Side-chain replacements in an antibody Fv against a Rhizobium DUF7674 protein

The starting design is an antibody Fv modelled against a mostly helical surface of a DUF7674 domain-containing protein from Rhizobium. Every structure and outcome here is a computed prediction, with no experiment behind it.

Target: MDTKAITAELAQHVPATSTLENAIDDIGPADLEDMHTFYSDMGWLIAERFSTLEDKQRVFELIELGMRNGDRRLKDAVSTGLIEAMISRTGAQPARWRQISAELGPLSAAYVRQ

Starting design: VH: QVQLQESGPGLVKPSETLSLTCTVSGFSVSLYHWHWVRQAPGKGLEWLGVITPEGDTAYNTPFTSRLTISVDTSKNQFSLKLSSVTAADTAVYYCAREYFGGFDHWGQGTLVTVSS VL: EIVLTQSPDFQSVTPKEKVTITCRASQSVDTDLHWYQQKPDQSPKLLIKHASTLQSGIPSRFSGSGSGTDFTLTINSLEAEDAATYYCQQNDNEPLTFGQGTKLEIK

This is the structural model for those sequences.
């Protein structure tokens, strides 16, 4: 899957702001900051709504796929955007972070561990 | 292939420390959550605790004063120590990997009997 | 601590029949409820994650449903190899807990 496909499917499971949904068709270099912000918003919402998140396995598979197969831009958006937002949202709640990080694939977990 | 194998003494005397090691092959112990679960003969499954890649631990309430879970990344192993054992601690002990929220790989289990 | 209560404790079943096992949580676990199968003298085997997500390699006759406090594991057409003990497990809240188990036997 390419960047556009991963982003579109992830957005279906974790709706963020409407701004990037309208721009998914053309995510280019000029949109890099918008993509990072969109992924950060998704990460925050994943952490906030974790217990009720539908299709958790697919959501976290898409996150891992972004870390594995993404270009540099997508890898940065997933790691420094989405994953860091999940950490930030749960920073004072170790038990919650253990619950969320248990869903991470190995590349995502390696990022968190450094 | 991912394989987990429990090892340790099968017989432990009351009041002593039960010590088990789970040897992991196929994946790095530093990338997943690792659990210990036990099952007394003829009984159900009981969660003991977890260790994370960061080395953080959480233990089931009855075991918080007696249980230590640790990891040795150089040997790709994680371990359990349960102090002050009694006959009630007689069980099959399983190690398990957590992957995407489920315990998808388990060791074969090792019976530990607490007896004089 | 979240108590998971399974029903029934034991069921003797005929091959090809539909089997339903329930798990009730003492408080909401949302969809953080998972199902395991354990055959005699074997380790548990993960069947279903997050109430309804069937795991790779598990036959499609197995399905799960529910959210909140009430969950169901269904085997649509029982095979002889499905004789086992089934456990639900929650990881919504620590400590992680298992149901007491449901033993299925073949008539």
């Amino acid at each position: 899957m390419d960047t556009k496909a991963i982003t579109a499917e992830l957005a279906q499971h974790v709706p963020a702001t409407s701004t990037l949904e309208n721009a998914i068709d053309d995510i280019g270099p000029a949109d890099l900051e918008d993509m990072h912000t969109f992924y950060s918003d998704m990460g925050w919402l994943i952490a906030e709504r974790f217990s009720t998140l539908e299709d958790k396995q697919r959501v976290f598979e898409l996150i891992e796929l972004g870390m594995r197969n993404g270009d540099r831009r997508l890898k940065d958006a997933v790691s420094t955007g989405l994953i860091e937002a999940m950490i930030s949202r749960t920073g004072a709640q170790p038990a919650r972070w253990r619950q969320i990080s248990a869903e991470l694939g190995p590349l995502s977990a390696a990022y968190v561990r450094q | 292939q991912v394989q987990l194998q429990e090892s340790g003494p099968g017989l432990v005397k009351p009041s002593e420390t039960l010590s088990l090691t789970c040897t992991v092959s196929g994946f790095s112990v530093s990338l997943y959550h690792w659990h210990w679960v036990r099952q007394a003969p003829g009984k159900g499954l009981e969660w003991l605790g977890v260790i994370t890649p960061e080395g953080d631990t959480a233990y089931n309430t009855p075991f918080t004063s007696r249980l230590t879970i640790s990891v040795d990344t150089s040997k790709n192993q994680f371990s359990l120590k349960l102090s002050s054992v009694t006959a009630a601690d007689t069980a099959v002990y399983y190690c398990a990997r957590e992957y995407f929220g489920g315990f998808d790989h388990w060791g074969q289990g090792t019976l530990v009997t607490v007896s004089s | 601590e979240i108590v998971l209560t399974q029903s029934p404790d034991f069921q003797s079943v005929t091959p090809k029949e539909k089997v339903t096992i329930t798990c009730r949580a003492s408080q909401s676990v949302d969809t953080d409820l998972h199902w395991y199968q354990q055959k005699p003298d074997q380790s548990p085997k993960l069947l279903i994650k997050h109430a309804s997500t069937l795991q790779s390699g598990i036959p499609s006759r197995f399905s799960g449903s529910g959210s909140g406090t009430d969950f169901t594991l269904t085997i649509n057409s029982l095979e002889a190899e499905d004789a086992a003990t089934y456990y639900c497990q929650q990881n919504d809240n620590e400590p992680l807990t298992f149901g007491q188990g449901t033993k299925l036997e073949i008539k």

Numbering is sequential along each chain. Binder residues are marked heavy or light, and unmarked residues are the target's. Heavy Asp56 and light Glu94 form salt bridges with Arg98, heavy His33 lies alongside, and heavy CDR3 hydrogen-bonds to the Ala102 backbone. The light chain also meets Ser51, Lys56 and Gln57. Each step is compared with the parent, the best design so far.

1. True or false: light E94D would cost predicted binding. True, much is lost. Light Glu94 pairs with Arg98, and the variant cannot be placed reliably. Aspartate keeps the charge but is one methylene shorter, so reach probably matters. The parent stays.

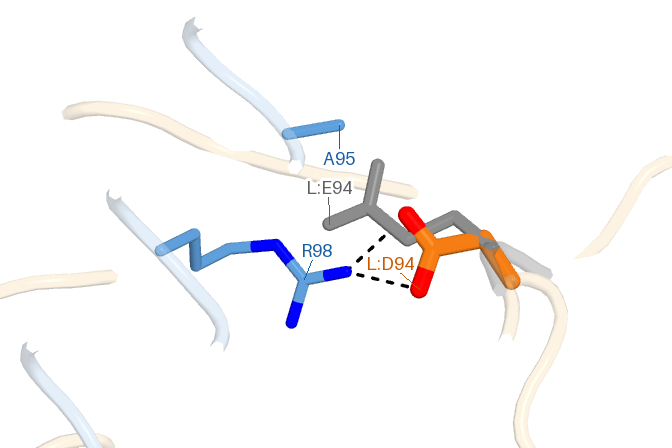
Light E94D near Ala95 and Arg98, with the old side chain gray, the new one orange and target residues blue. Each close-up shows one of several predicted models, with close polar atoms joined by dashes; the text goes by what most predictions agree on, which may be fewer bonds.

2. If we make light D32K, do we lose affinity? Yes, predicted affinity falls sharply. Light Asp32 forms a salt bridge with Lys56 and a hydrogen bond with Gln99. The variant's pose is uncertain, but a lysine facing Lys56 would plausibly be repelled. It is discarded.

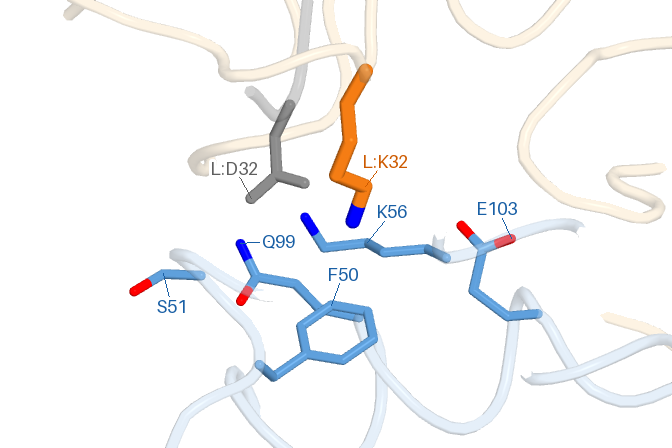
Light D32K beside Lys56, Gln99 and Glu103.

3. What is heavy H33F/light D92N likely to do to binding? The prediction is a large loss. Heavy His33 touches Arg98 and Ala102 and hydrogen-bonds to Ser101, while light Asp92 hydrogen-bonds to Ser51. Phenylalanine's ring cannot supply histidine's bond, but with paired replacements and no dependable structure, blame stays unassigned. Neither is kept.

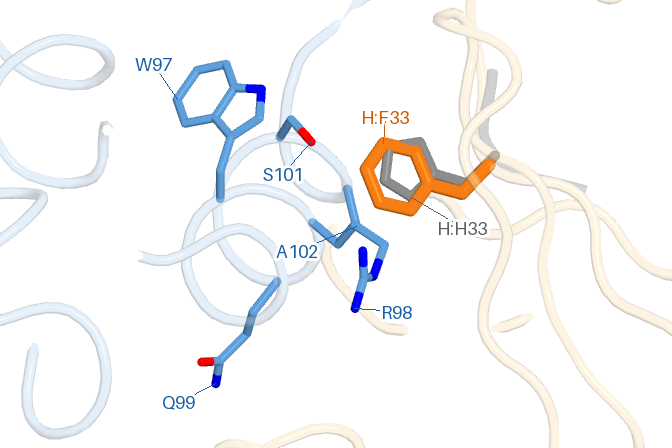
Heavy H33F laid onto the parent's pose, near Arg98, Ser101 and Ala102.

4. True or false: heavy Y99V/G101W would weaken modelled binding. True, and severely. Heavy Tyr99 only grazes Ala102 and Pro106, whereas heavy Gly101 bonds backbone to backbone with Ala102. No convincing pose emerges. Tryptophan may be too bulky for so close an approach, though valine could contribute. The parent stands.

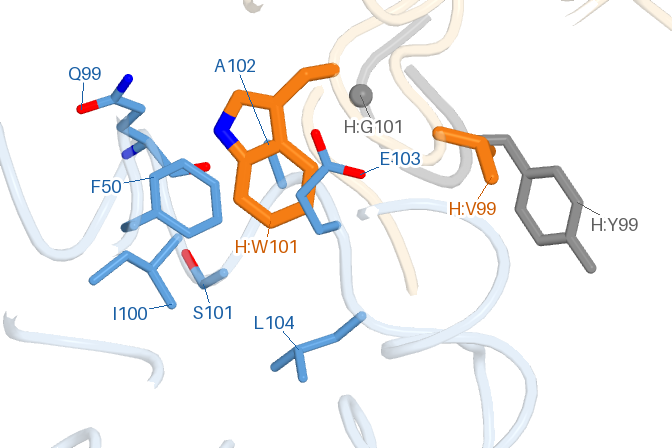
Heavy Y99V/G101W laid onto the parent's pose, near Gln99, Ala102 and Glu103.

5. If we make light D30G/D32N, do we lose affinity? No, predicted affinity rises greatly. Light Gly30 gives up the aspartate's packing against Ser51, and light Asn32 trades the Lys56 salt bridge and Gln99 bond for a hydrogen bond to Lys56. Between them, light Thr31 gains hydrogen bonds to Lys56 and the backbones of Ser51 and Leu53. A more flexible, less charged loop may settle closer. Both replacements carry forward, their separate contributions unknown.

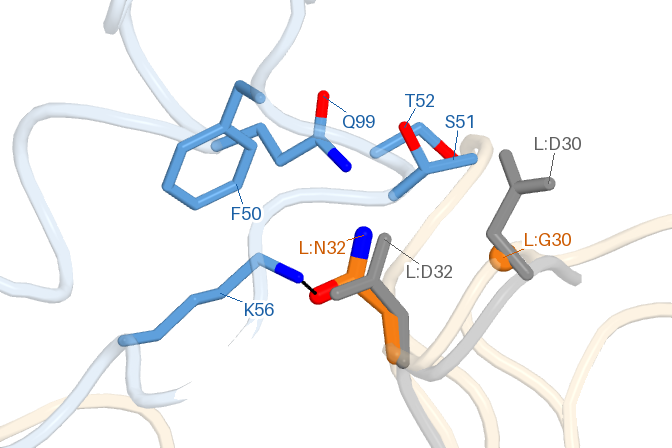
Light D30G/D32N near Ser51, Thr52, Lys56 and Gln99.

6. What is heavy P53V/light E94L likely to do to binding? It is expected to diminish it greatly. Heavy Pro53 rests against Arg113, and light Glu94 touches Ala95 while pairing with Arg98. The variant has no trustworthy placement. Leucine cannot form a salt bridge, a plausible cause given step 1, although the valine is not tested alone. Both are dropped.

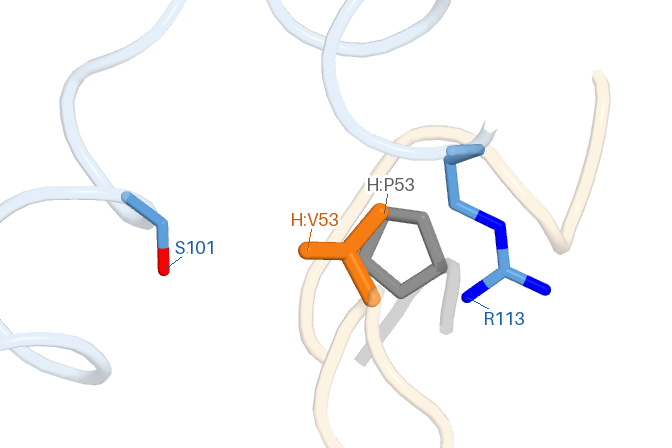
Heavy P53V near Ser101 and Arg113.

7. True or false: light V29S/T31E would cost some binding. False, predicted binding is about the same. Light residue 29 only brushes Ser51 either way. Light Glu31 keeps the backbone bond to Ser51, loses the bonds to Leu53 and Lys56, and approaches the like-charged Glu54. These contacts do not explain the tolerance. The parent is retained.

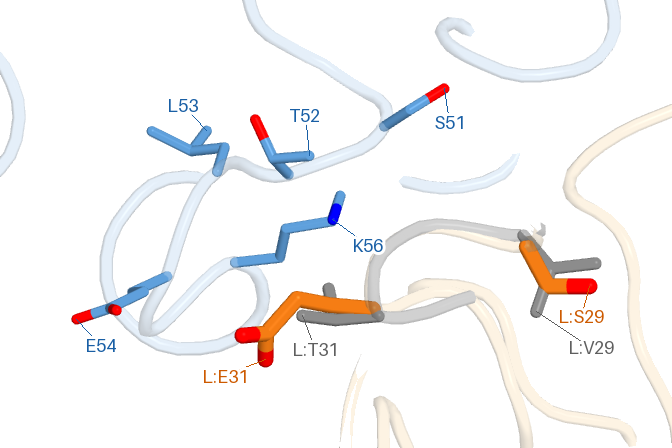
Light V29S/T31E near Ser51, Leu53, Glu54 and Lys56.

8. If we make heavy D56W/light H50Y, do we lose affinity? Yes, computed affinity drops steeply. Heavy Asp56 pairs with Arg98, while light His50 lies against Lys56 and Gln57 and hydrogen-bonds to Glu103. Lost charge or added bulk could be responsible, but the variant's contacts cannot be read reliably. Neither replacement is kept.

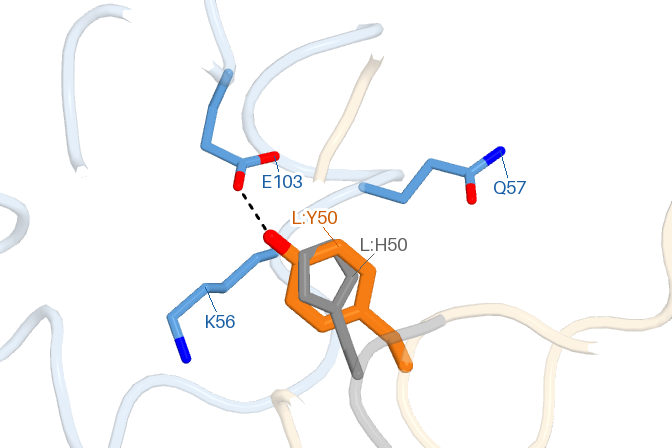
Light H50Y beside Lys56, Gln57 and Glu103.

9. What is heavy F100Y/light N91I likely to do to binding? It is predicted to enhance it. Heavy Tyr100 keeps the ring's contacts with Phe60, Glu61 and Glu103, adding Gln57, Gly105 and a backbone bond to Ala102 relative to the parent. Light Ile91 skims Gln99, as asparagine does, and also Glu103. Heavy Tyr32 loosens from Pro106. Broader packing may help, but neither replacement is isolated. Both join the parent.

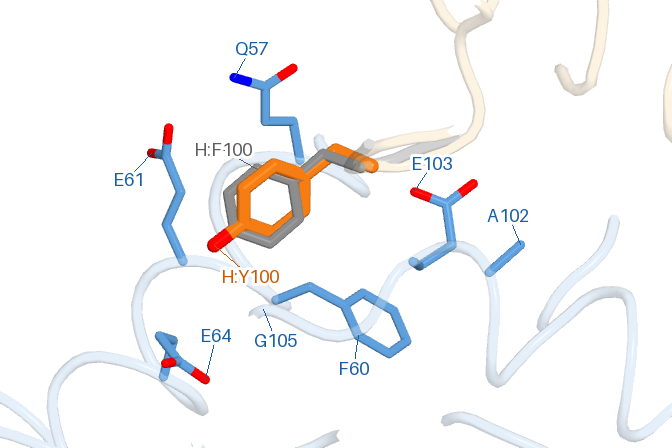
Heavy F100Y among Gln57, Phe60, Glu61, Glu103 and Gly105.

10. True or false: light G30K/E94D would reduce predicted binding. True, by a wide margin. Light Lys30 presses on Ser51, which glycine only grazes. Light Asp94 still pairs with Arg98, but heavy Asp56 and heavy Ala58 lose that arginine, and heavy Glu54 loses its hydrogen bond to Trp97. The shorter acid may keep its bridge at its neighbours' expense, consistent with step 1. The parent stays.

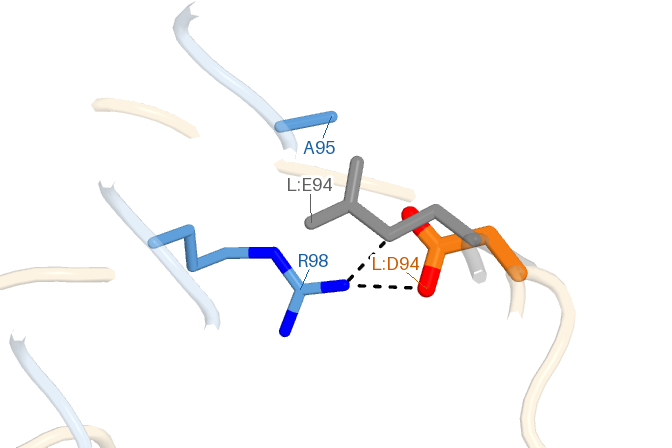
Light E94D beside Ala95 and Arg98.

11. If we make heavy H33I, do we lose affinity? Yes, modelled affinity falls a long way. Isoleucine retains Ala102 but loses histidine's packing against Arg98 and Ser101 and its Ser101 hydrogen bond. Heavy Glu54 and heavy Ala58 again lose their partners. The site appears to suit a flat, polar ring, and histidine remains.

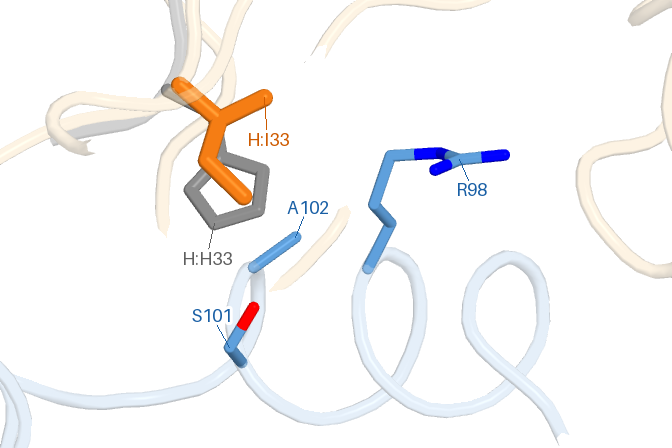
Heavy H33I beside Arg98, Ser101 and Ala102.

12. What is heavy P53F likely to do to binding? Strengthen it, by prediction. In this parent, heavy Pro53 hardly reaches Arg113. Phenylalanine lies against Ser101, Ala109, Val112 and Arg113. Its backbone and that of heavy Ser30 gain hydrogen bonds to Arg113, and heavy Glu54 meets Val112. The ring probably buries nonpolar surface that proline leaves open. It carries forward.

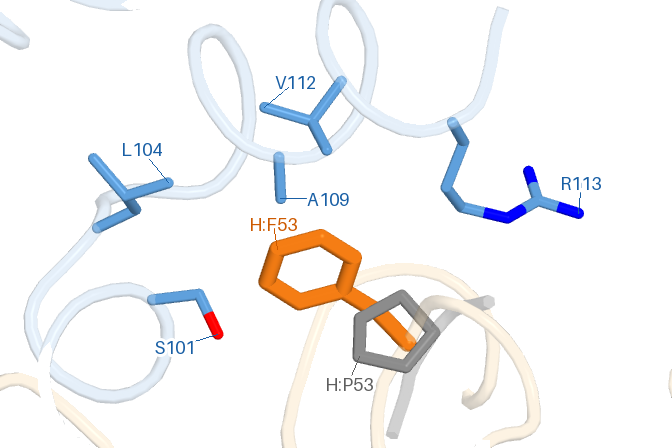
Heavy P53F among Ser101, Ala109, Val112 and Arg113.

13. True or false: heavy F53P/light D92H would cost binding. True, the computed loss is large. Proline keeps the backbone bond to Arg113 but forfeits the ring's packing, and heavy Glu54 loses Trp97 and Val112. Light His92 keeps its backbone bond to Gln99 but lacks aspartate's bond to Ser51. Step 12 implicates the missing ring, and histidine may add to the damage. Both are rejected.

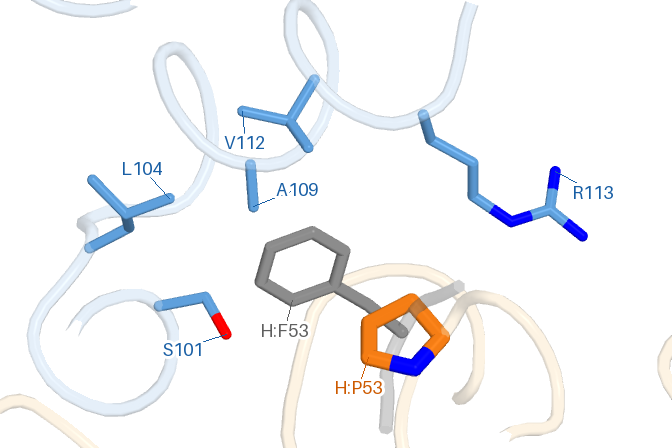
Heavy F53P near Ser101, Ala109, Val112 and Arg113.

14. If we make heavy E54D/Y100F, do we lose affinity? No, predicted affinity is roughly kept. Heavy Asp54 loses the Trp97 bond and Val112 packing, and heavy Phe100 retains only Phe60, Glu61 and Gly105. New contacts, heavy Phe53 with Leu104 and the light Ile91 backbone with Gln99, may compensate. The hydroxyl looks dispensable, which cautions against crediting tyrosine for step 9. The parent is unchanged.

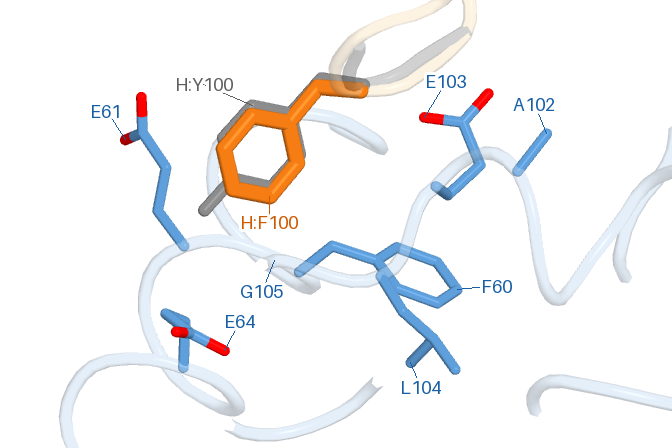
Heavy Y100F near Phe60, Glu61 and Gly105.

15. What is heavy Y32D/Y99D likely to do to binding? It is predicted to weaken it greatly. Both tyrosines only brush Pro106. Heavy Asp32 makes no lasting contact, and heavy residue 99 still grazes Ala102. Farther away, heavy His33 and heavy Asp56 lose Arg98. The direct contacts explain little, but the rings may support the loops, or the added charges may disturb them. Neither replacement is kept.

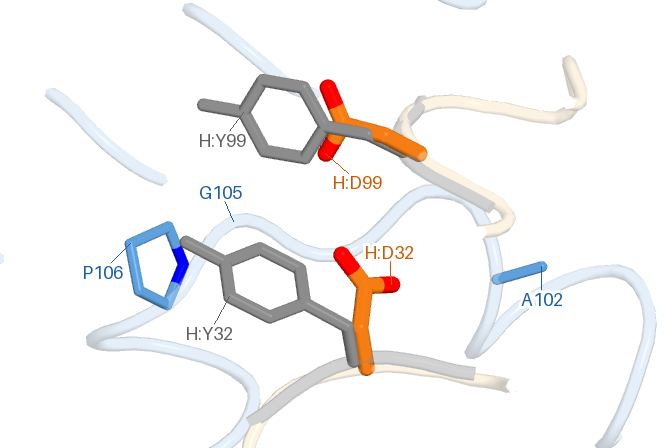
Heavy Y32D/Y99D near Ala102, Gly105 and Pro106.

The best design comes from step 12 and is predicted to bind far better than the start. It carries heavy P53F/F100Y and light D30G/D32N/N91I.

Final design: VH: QVQLQESGPGLVKPSETLSLTCTVSGFSVSLYHWHWVRQAPGKGLEWLGVITFEGDTAYNTPFTSRLTISVDTSKNQFSLKLSSVTAADTAVYYCAREYYGGFDHWGQGTLVTVSS VL: EIVLTQSPDFQSVTPKEKVTITCRASQSVGTNLHWYQQKPDQSPKLLIKHASTLQSGIPSRFSGSGSGTDFTLTINSLEAEDAATYYCQQIDNEPLTFGQGTKLEIK

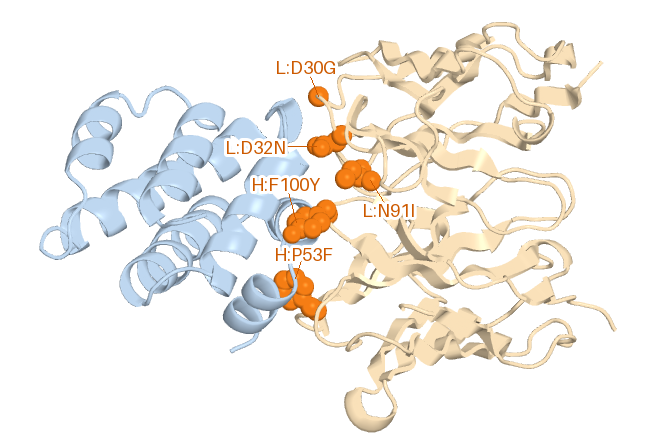
The final complex, with the target pale blue, the binder pale orange and side chains that differ from the start as orange spheres.

The predictions favor surrounding Arg98 with acids, a full-length glutamate at light 94 and aspartate at heavy 56, with histidine at heavy 33 bonding to Ser101. They favor aromatic rings at heavy 53, over Ala109 and Val112, and at heavy 100, where tyrosine or phenylalanine covers Phe60 and Glu61. Near Ser51 and Lys56, they prefer light Gly30 and light Asn32 together, with the intervening backbone bonded to the target.

They disfavor lysine at light 32, a shortened acid at light 94 and a nonpolar residue at heavy 33. Less certainly, because the evidence comes from paired replacements, they argue against bulk at heavy 101, acids at heavy 32 and heavy 99, and replacing light His50 or light Asp92.